Tuning a nanobody against a Bacteroidota antibiotic biosynthesis monooxygenase

The starting design is a 125-residue nanobody that sits across helices, strands and a loop of the monooxygenase, mostly through CDR3.

Target (possibly one domain of the protein): MEKEVIVKWTIKETETAEILKLLPALAEATKKEPGNVYYAIYQSETNPHELILHERYTDAQAQEDHKNSAHYQAIVAGKIIPHLEAREVYVVKQLF

Starting nanobody: QVQLVESGGGSVQAGGSLRLSCVASGDVGRIKIVGWFRQAPGKEREGVAALRTASGSTYYADSVKGRFTVSLDNAKNTVYLQMNSLKPEDTALYYCAADLFETSQLLSPEAYVYWGQGTQVTVSA

Predicted starting complex, target first:
Amino acid sequence: MEKEVIVKWTIKETETAEILKLLPALAEATKKEPGNVYYAIYQSETNPHELILHERYTDAQAQEDHKNSAHYQAIVAGKIIPHLEAREVYVVKQLF
Amino acid sequence: QVQLVESGGGSVQAGGSLRLSCVASGDVGRIKIVGWFRQAPGKEREGVAALRTASGSTYYADSVKGRFTVSLDNAKNTVYLQMNSLKPEDTALYYCAADLFETSQLLSPEAYVYWGQGTQVTVSA
Repeated sequence: MEKEVIVKWTIKETETAEILKLLPALAEATKKEPGNVYYAIYQSETNPHELILHERYTDAQAQEDHKNSAHYQAIVAGKIIPHLEAREVYVVKQLF
Repeated sequence: QVQLVESGGGSVQAGGSLRLSCVASGDVGRIKIVGWFRQAPGKEREGVAALRTASGSTYYADSVKGRFTVSLDNAKNTVYLQMNSLKPEDTALYYCAADLFETSQLLSPEAYVYWGQGTQVTVSA
């Protein structure tokens, strides 16, 4: 069964410029994962420190493979998470 | 960053007990939640027990309530899972997980960024 998540990152205001620089490499590597179906990162037009990630994986194992990947560990876990003010995760399914 | 290392897994007969340990290192002072998860072959990873580091509040999956206890030793940066009255259905790879942010979804694996490598628990009939 496909796994789909919406993630909101609220970045510490002084860190946003540096975090944004990491996103192209993160997105490129994630899209190359065999089990990644969709991956997009959005920035709020009213608050530049808020990002929305929309992610879809072919199954639960593919999502775990993403979290175990070198790019997730080095970039997300290693460099992004420590500079967030908040992280909210919504596990979702598409209704229509 | 946070590193997590589990230990204490093994083989035990039904009705037996095991205690799992998870030692945290790195940015341990920033950890807000810790959870224990398990994954049996061919199944999705599921939440077993969790605790909030600030309040000490604990949460359990219905399948383990009354049998499993999660606890924290701040002096050793170690979280424990005491597993009593074990059943063959408890056989799985057990993972420790931690996160830097509060959530209402403490038993959801998606809430956690930091994970250990897992320790195997096998319960024979």

Numbering is sequential along each chain, with no antibody scheme. In CDR3, L100, V113 and Y114 gather around target I81, F101 lies along target residues 84 to 87, and D99 forms a salt bridge with target R87. R30 in CDR1 meets target P82, while framework E44 and R45 pair with target K3 and E64.

All structures and binding effects here come from computation, and none is an experimental result. Each candidate is built on, and compared with, the template: the best design so far. Mutations are always in the nanobody.

1. L100S changes a CDR3 leucine that rests against target I81. The result is a predicted loss, and the starting design remains the template. Serine makes no lasting contact, and nanobody Y114 loses both its hold on target I81 and its hydrogen bond to the target A77 backbone. The leucine probably supports a small hydrophobic cluster.

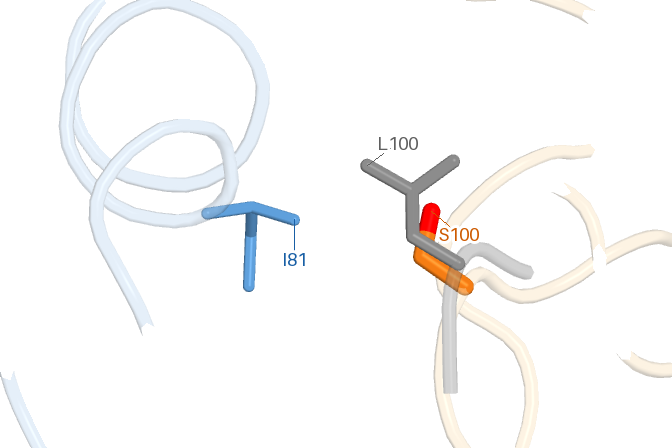
L100S beside target I81, with the old side chain gray, the new one orange and the target blue. These views use one predicted model apiece and draw its polar contacts as dashes; only those that persist from model to model count as bonds in the text.

2. R30S, L100S and E110G come together. R30 touches target P82 and hydrogen-bonds to its backbone, close to the like-charged target K12. L100 covers target I81, while E110 touches target V91 and has a backbone hydrogen bond to target R87. Predicted affinity decreases sharply, so the candidate is dropped. No reliable binding arrangement emerges, and the blame cannot be divided.

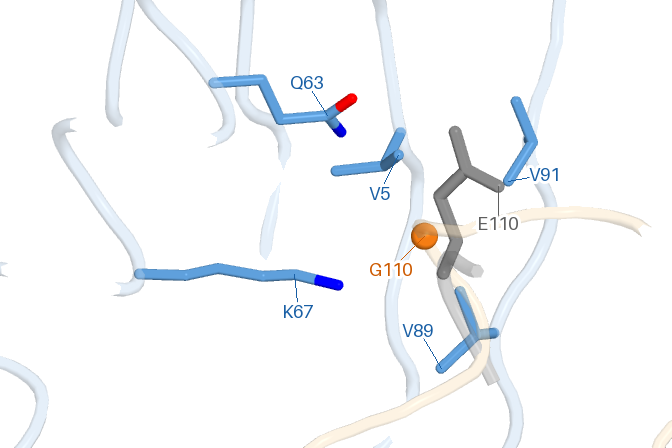
E110G with target V5, Q63, K67, V89 and V91.

3. L106P and A111V are both in CDR3. L106 has no stable target contact, and A111 hydrogen-bonds through its backbone to target R87. The modelled interaction gets stronger, making this the template. V111 keeps that bond, P106 makes no contact, and nanobody E110 shifts its backbone bond from target R87 to K67. The pair may stiffen the loop, though neither is tested alone.

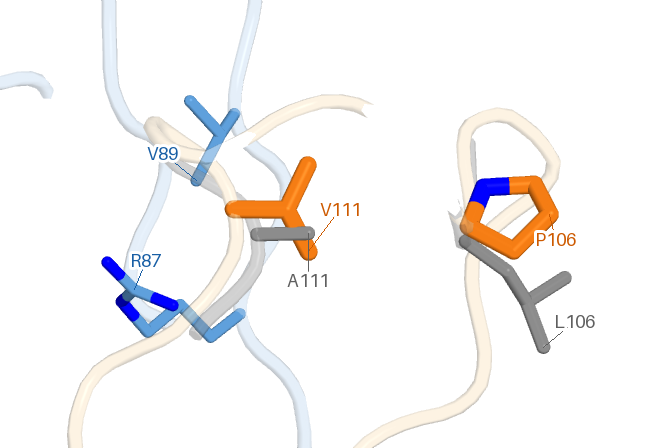
A111V and L106P with target R87 and V89.

4. F101Y and V113F enlarge two CDR3 side chains. F101 lies against target L84, E85, A86 and R87, and V113 now sits among target Y72, A77, I81 and R87. A large predicted loss follows, and neither is kept. Y101 loses target L84, and F113 loses target Y72 and R87. One or both sites may lack room for extra bulk.

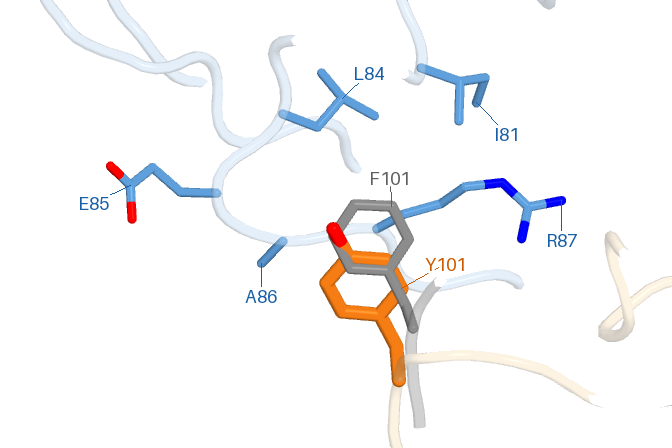
F101Y with target I81, L84, E85, A86 and R87.

5. T53V in CDR2 accompanies S104E and S108L in CDR3. Only S108 reaches the target, brushing its V91. Predicted affinity increases, and all three enter the template. L108 still only grazes target V91 and the others stay out of contact, so the contacts do not explain the gain.

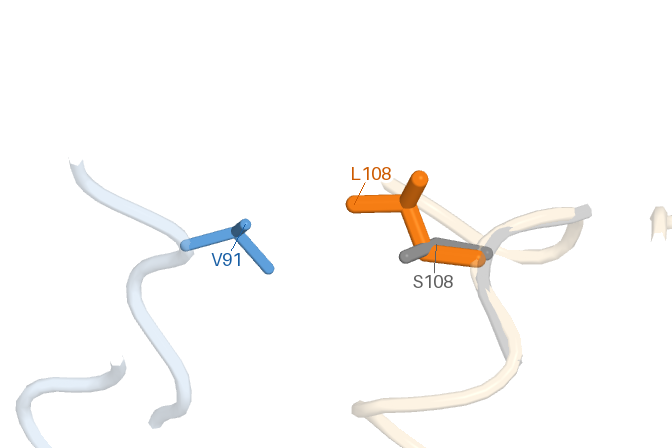
S108L near target V91.

6. L108F, V111H and Y112I alter the later part of CDR3. L108 skims target V91, while the backbones of V111 and Y112 bond to target R87 and K67, respectively. The modelled interaction gets much weaker, and the template stands. Both bonds survive, F108 settles on target V91 and H111 reaches target V89. However, nanobody V113 loses target R87 and Y114 stops resting on target A77, so the new packing may displace more useful contacts.

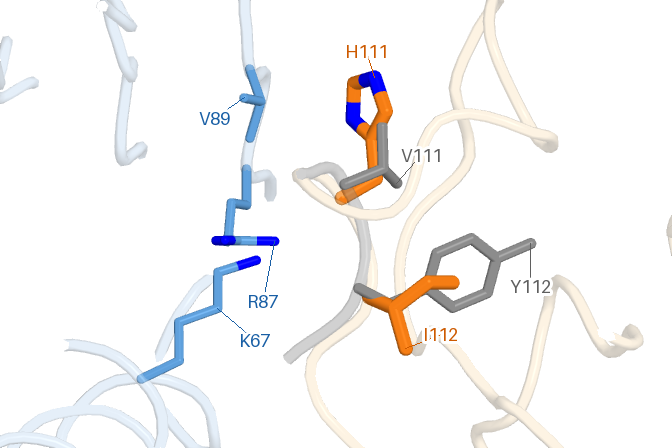
V111H and Y112I with target K67, R87 and V89.

7. V113D puts a charge where valine touches target A77, I81 and R87. Predicted affinity decreases steeply, and valine stays. The aspartate looks well partnered, with salt bridges to target K67 and R87 and a hydrogen bond to target Y72. But it loses target A77, and nanobody P109 loses its backbone bond to target K67. Stripping water from a carboxylate beside target I81 probably costs more than the new bonds return.

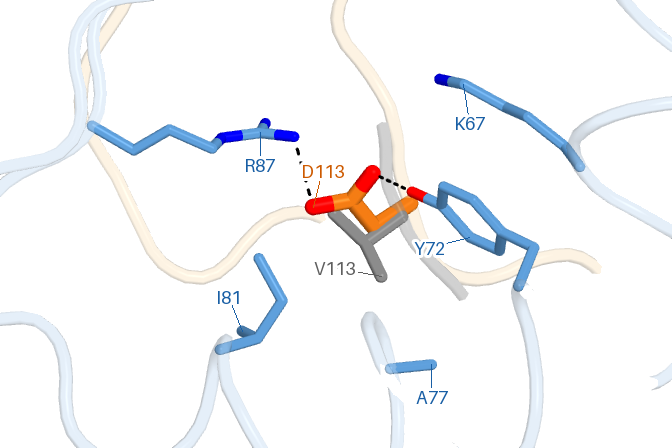
V113D among target K67, Y72, A77, I81 and R87.

8. F101A and Y114N remove two aromatic rings. F101 covers target residues 84 to 87, and Y114 lies on target A77 and I81, hydrogen-bonding to the A77 backbone. This brings a large predicted loss and is discarded. The complex cannot be placed with confidence, plausibly because so much packing surface is gone.

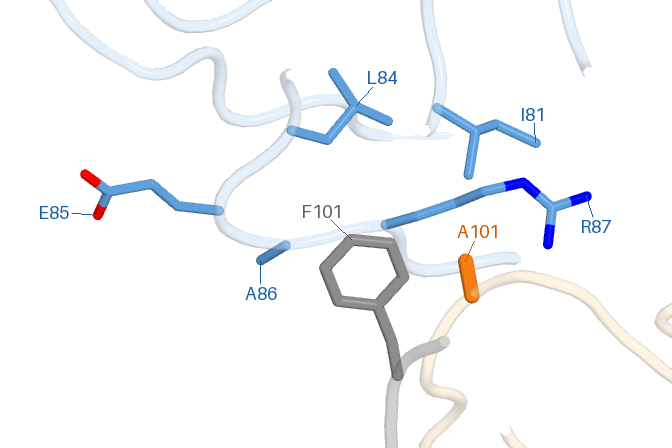
F101A with target I81, L84, E85, A86 and R87.

9. V34L lengthens a CDR1 residue with no steady target contact. Predicted affinity is essentially unchanged, and the template keeps valine. Leucine also stays clear of the target, which probably explains the tolerance.

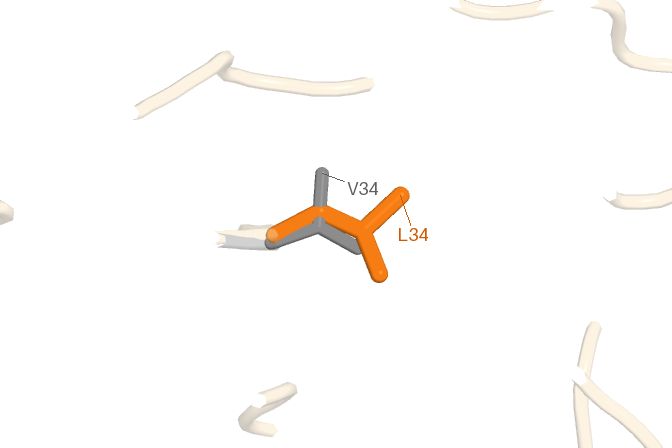
V34L, with no target residue close enough to draw.

10. R30A and F101K replace the arginine on target P82 and the ring along target residues 84 to 87. The modelled interaction gets far weaker, so neither carries forward. No trustworthy pose is found. Alanine cannot make arginine's side-chain hydrogen bond and lysine may be repelled by target R87, but their effects are not separated.

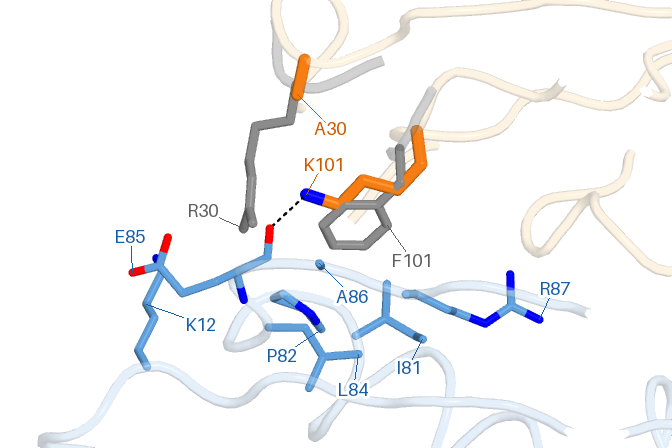
F101K and R30A with target K12, I81, P82, L84, E85, A86 and R87.

11. F101N, P109A and Y114D change the ring on target residues 84 to 87, the proline whose backbone bonds to target K67, and the tyrosine on target A77 and I81. The predicted loss is large, and the template is retained. The nanobody has no dependable placement, perhaps because small polar groups cannot replace the rings' packing.

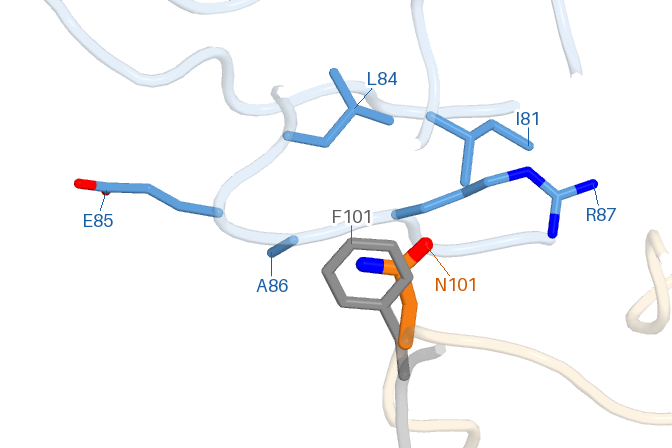
F101N with target I81, L84, E85, A86 and R87.

12. Q105E adds a negative charge at a CDR3 position with no regular target partner. The modelled interaction is about the same, and the mutation is not adopted. Glutamate finds no partner either, so its charge probably matters little.

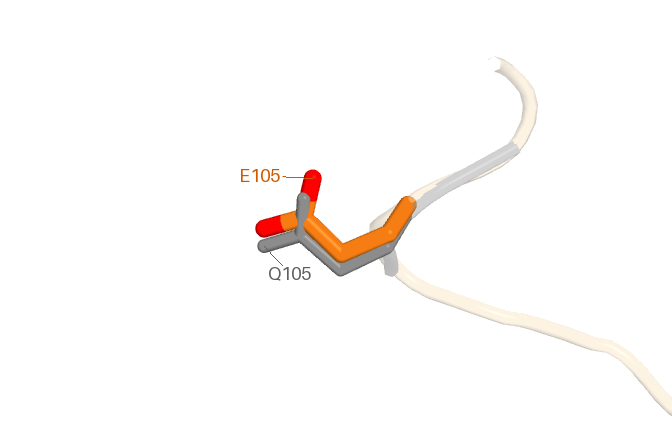
Q105E, with no target residue near enough to show.

13. D99L, T103S and E104R are all in CDR3, where D99 has its salt bridge to target R87 and the other two make no lasting contact. Predicted affinity holds roughly level, leaving the template in place. L99 only brushes target R87, and S103 and R104 remain uninvolved. Nanobody F101 gains target I81 while V113 loses target R87. The salt bridge may be dispensable, although the other mutations could mask a cost.

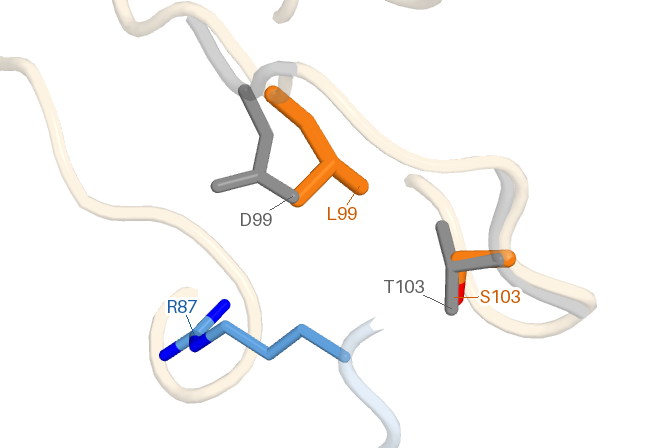
D99L and T103S with target R87.

14. F101I and Y114M swap the rings on target residues 84 to 87 and on target A77 and I81 for nonaromatic hydrophobic side chains. Predicted affinity decreases greatly, and both are set aside. No convincing pose results, suggesting that hydrophobicity alone is insufficient at one or both sites.

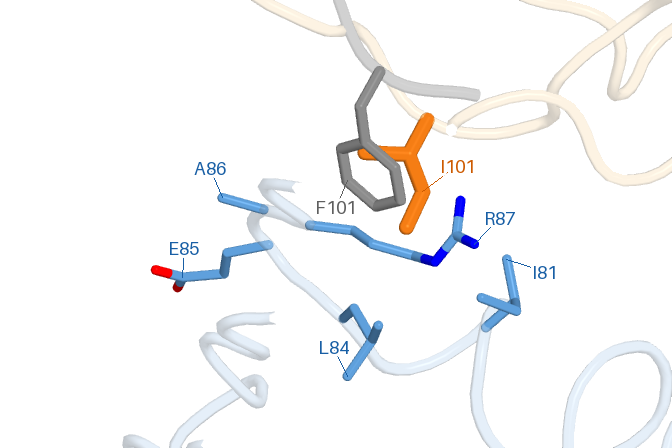
F101I with target I81, L84, E85, A86 and R87.

15. D99S changes only the aspartate paired with target R87. It gives a predicted gain and becomes the template. Serine has no steady contact, but nanobody F101 reaches target I81, and the backbone bond of E110 returns from target K67 to R87. Removing the aspartate may let the loop settle better. F101 also reached I81 with D99L, without a net predicted gain, so the small polar serine may matter too.

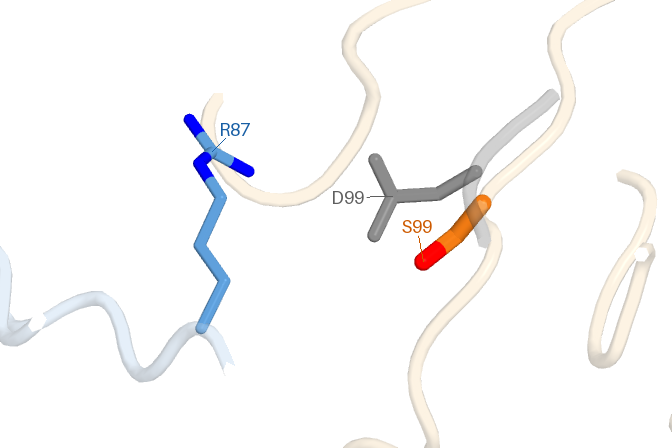
D99S near target R87.

16. F101V shrinks the side chain that now spans target I81, L84, E85, A86 and R87. The modelled interaction gets much weaker, and phenylalanine stays. Valine keeps only target A86 and R87, and a new salt bridge from nanobody E110 to target K3 does not compensate. This single mutation suggests that the ring's reach is important.

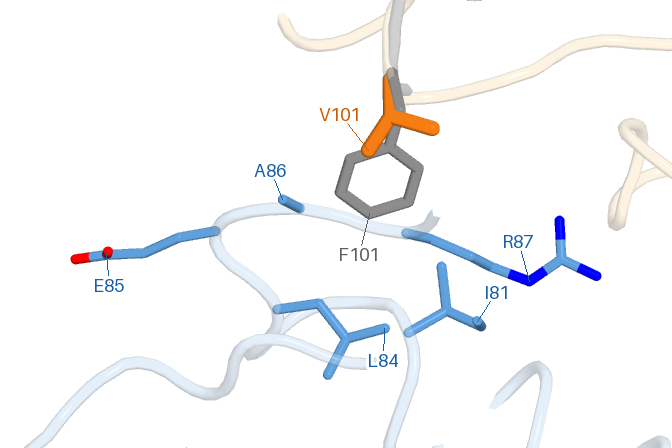
F101V with target I81, L84, E85, A86 and R87.

The best design overall is candidate 15, carrying T53V, D99S, S104E, L106P, S108L and A111V. It shows a large predicted gain over the start, with a confidently modelled interface.

Final nanobody: QVQLVESGGGSVQAGGSLRLSCVASGDVGRIKIVGWFRQAPGKEREGVAALRVASGSTYYADSVKGRFTVSLDNAKNTVYLQMNSLKPEDTALYYCAASLFETEQPLLPEVYVYWGQGTQVTVSA

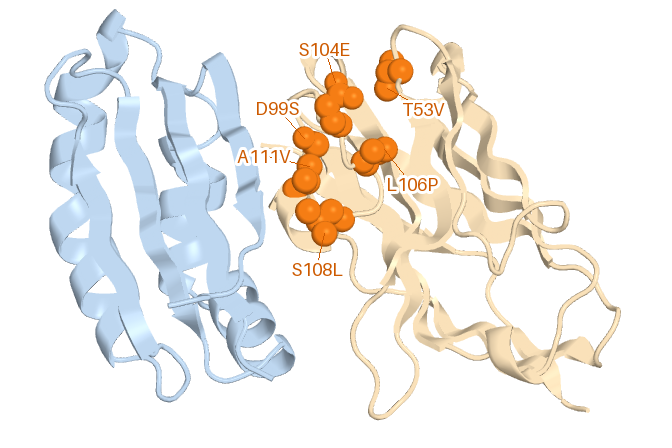
The final complex, with the target pale blue, the nanobody pale orange and side chains that differ from the start as orange spheres.

For this target, the predictions favor a hydrophobic cluster around its I81. On the nanobody, that means leucine at 100, phenylalanine at 101 reaching along target residues 84 to 87, and a compact nonpolar valine at 113. Tyrosine at 114 also looks worth keeping, though it is never changed alone. Around this core, the final model retains nanobody R30 on target P82, backbone bonds from positions 110 and 111 to target R87, and the untested framework salt bridges from E44 and R45.

The predictions also favor serine over aspartate at nanobody position 99, and the gains all come from mutations with little or no side-chain contact of their own. They argue against shrinking F101, making position 100 small and polar, or putting aspartate at 113, and they suggest caution with added bulk in CDR3. Here, a salt bridge to target R87 is no substitute for well-fitted packing.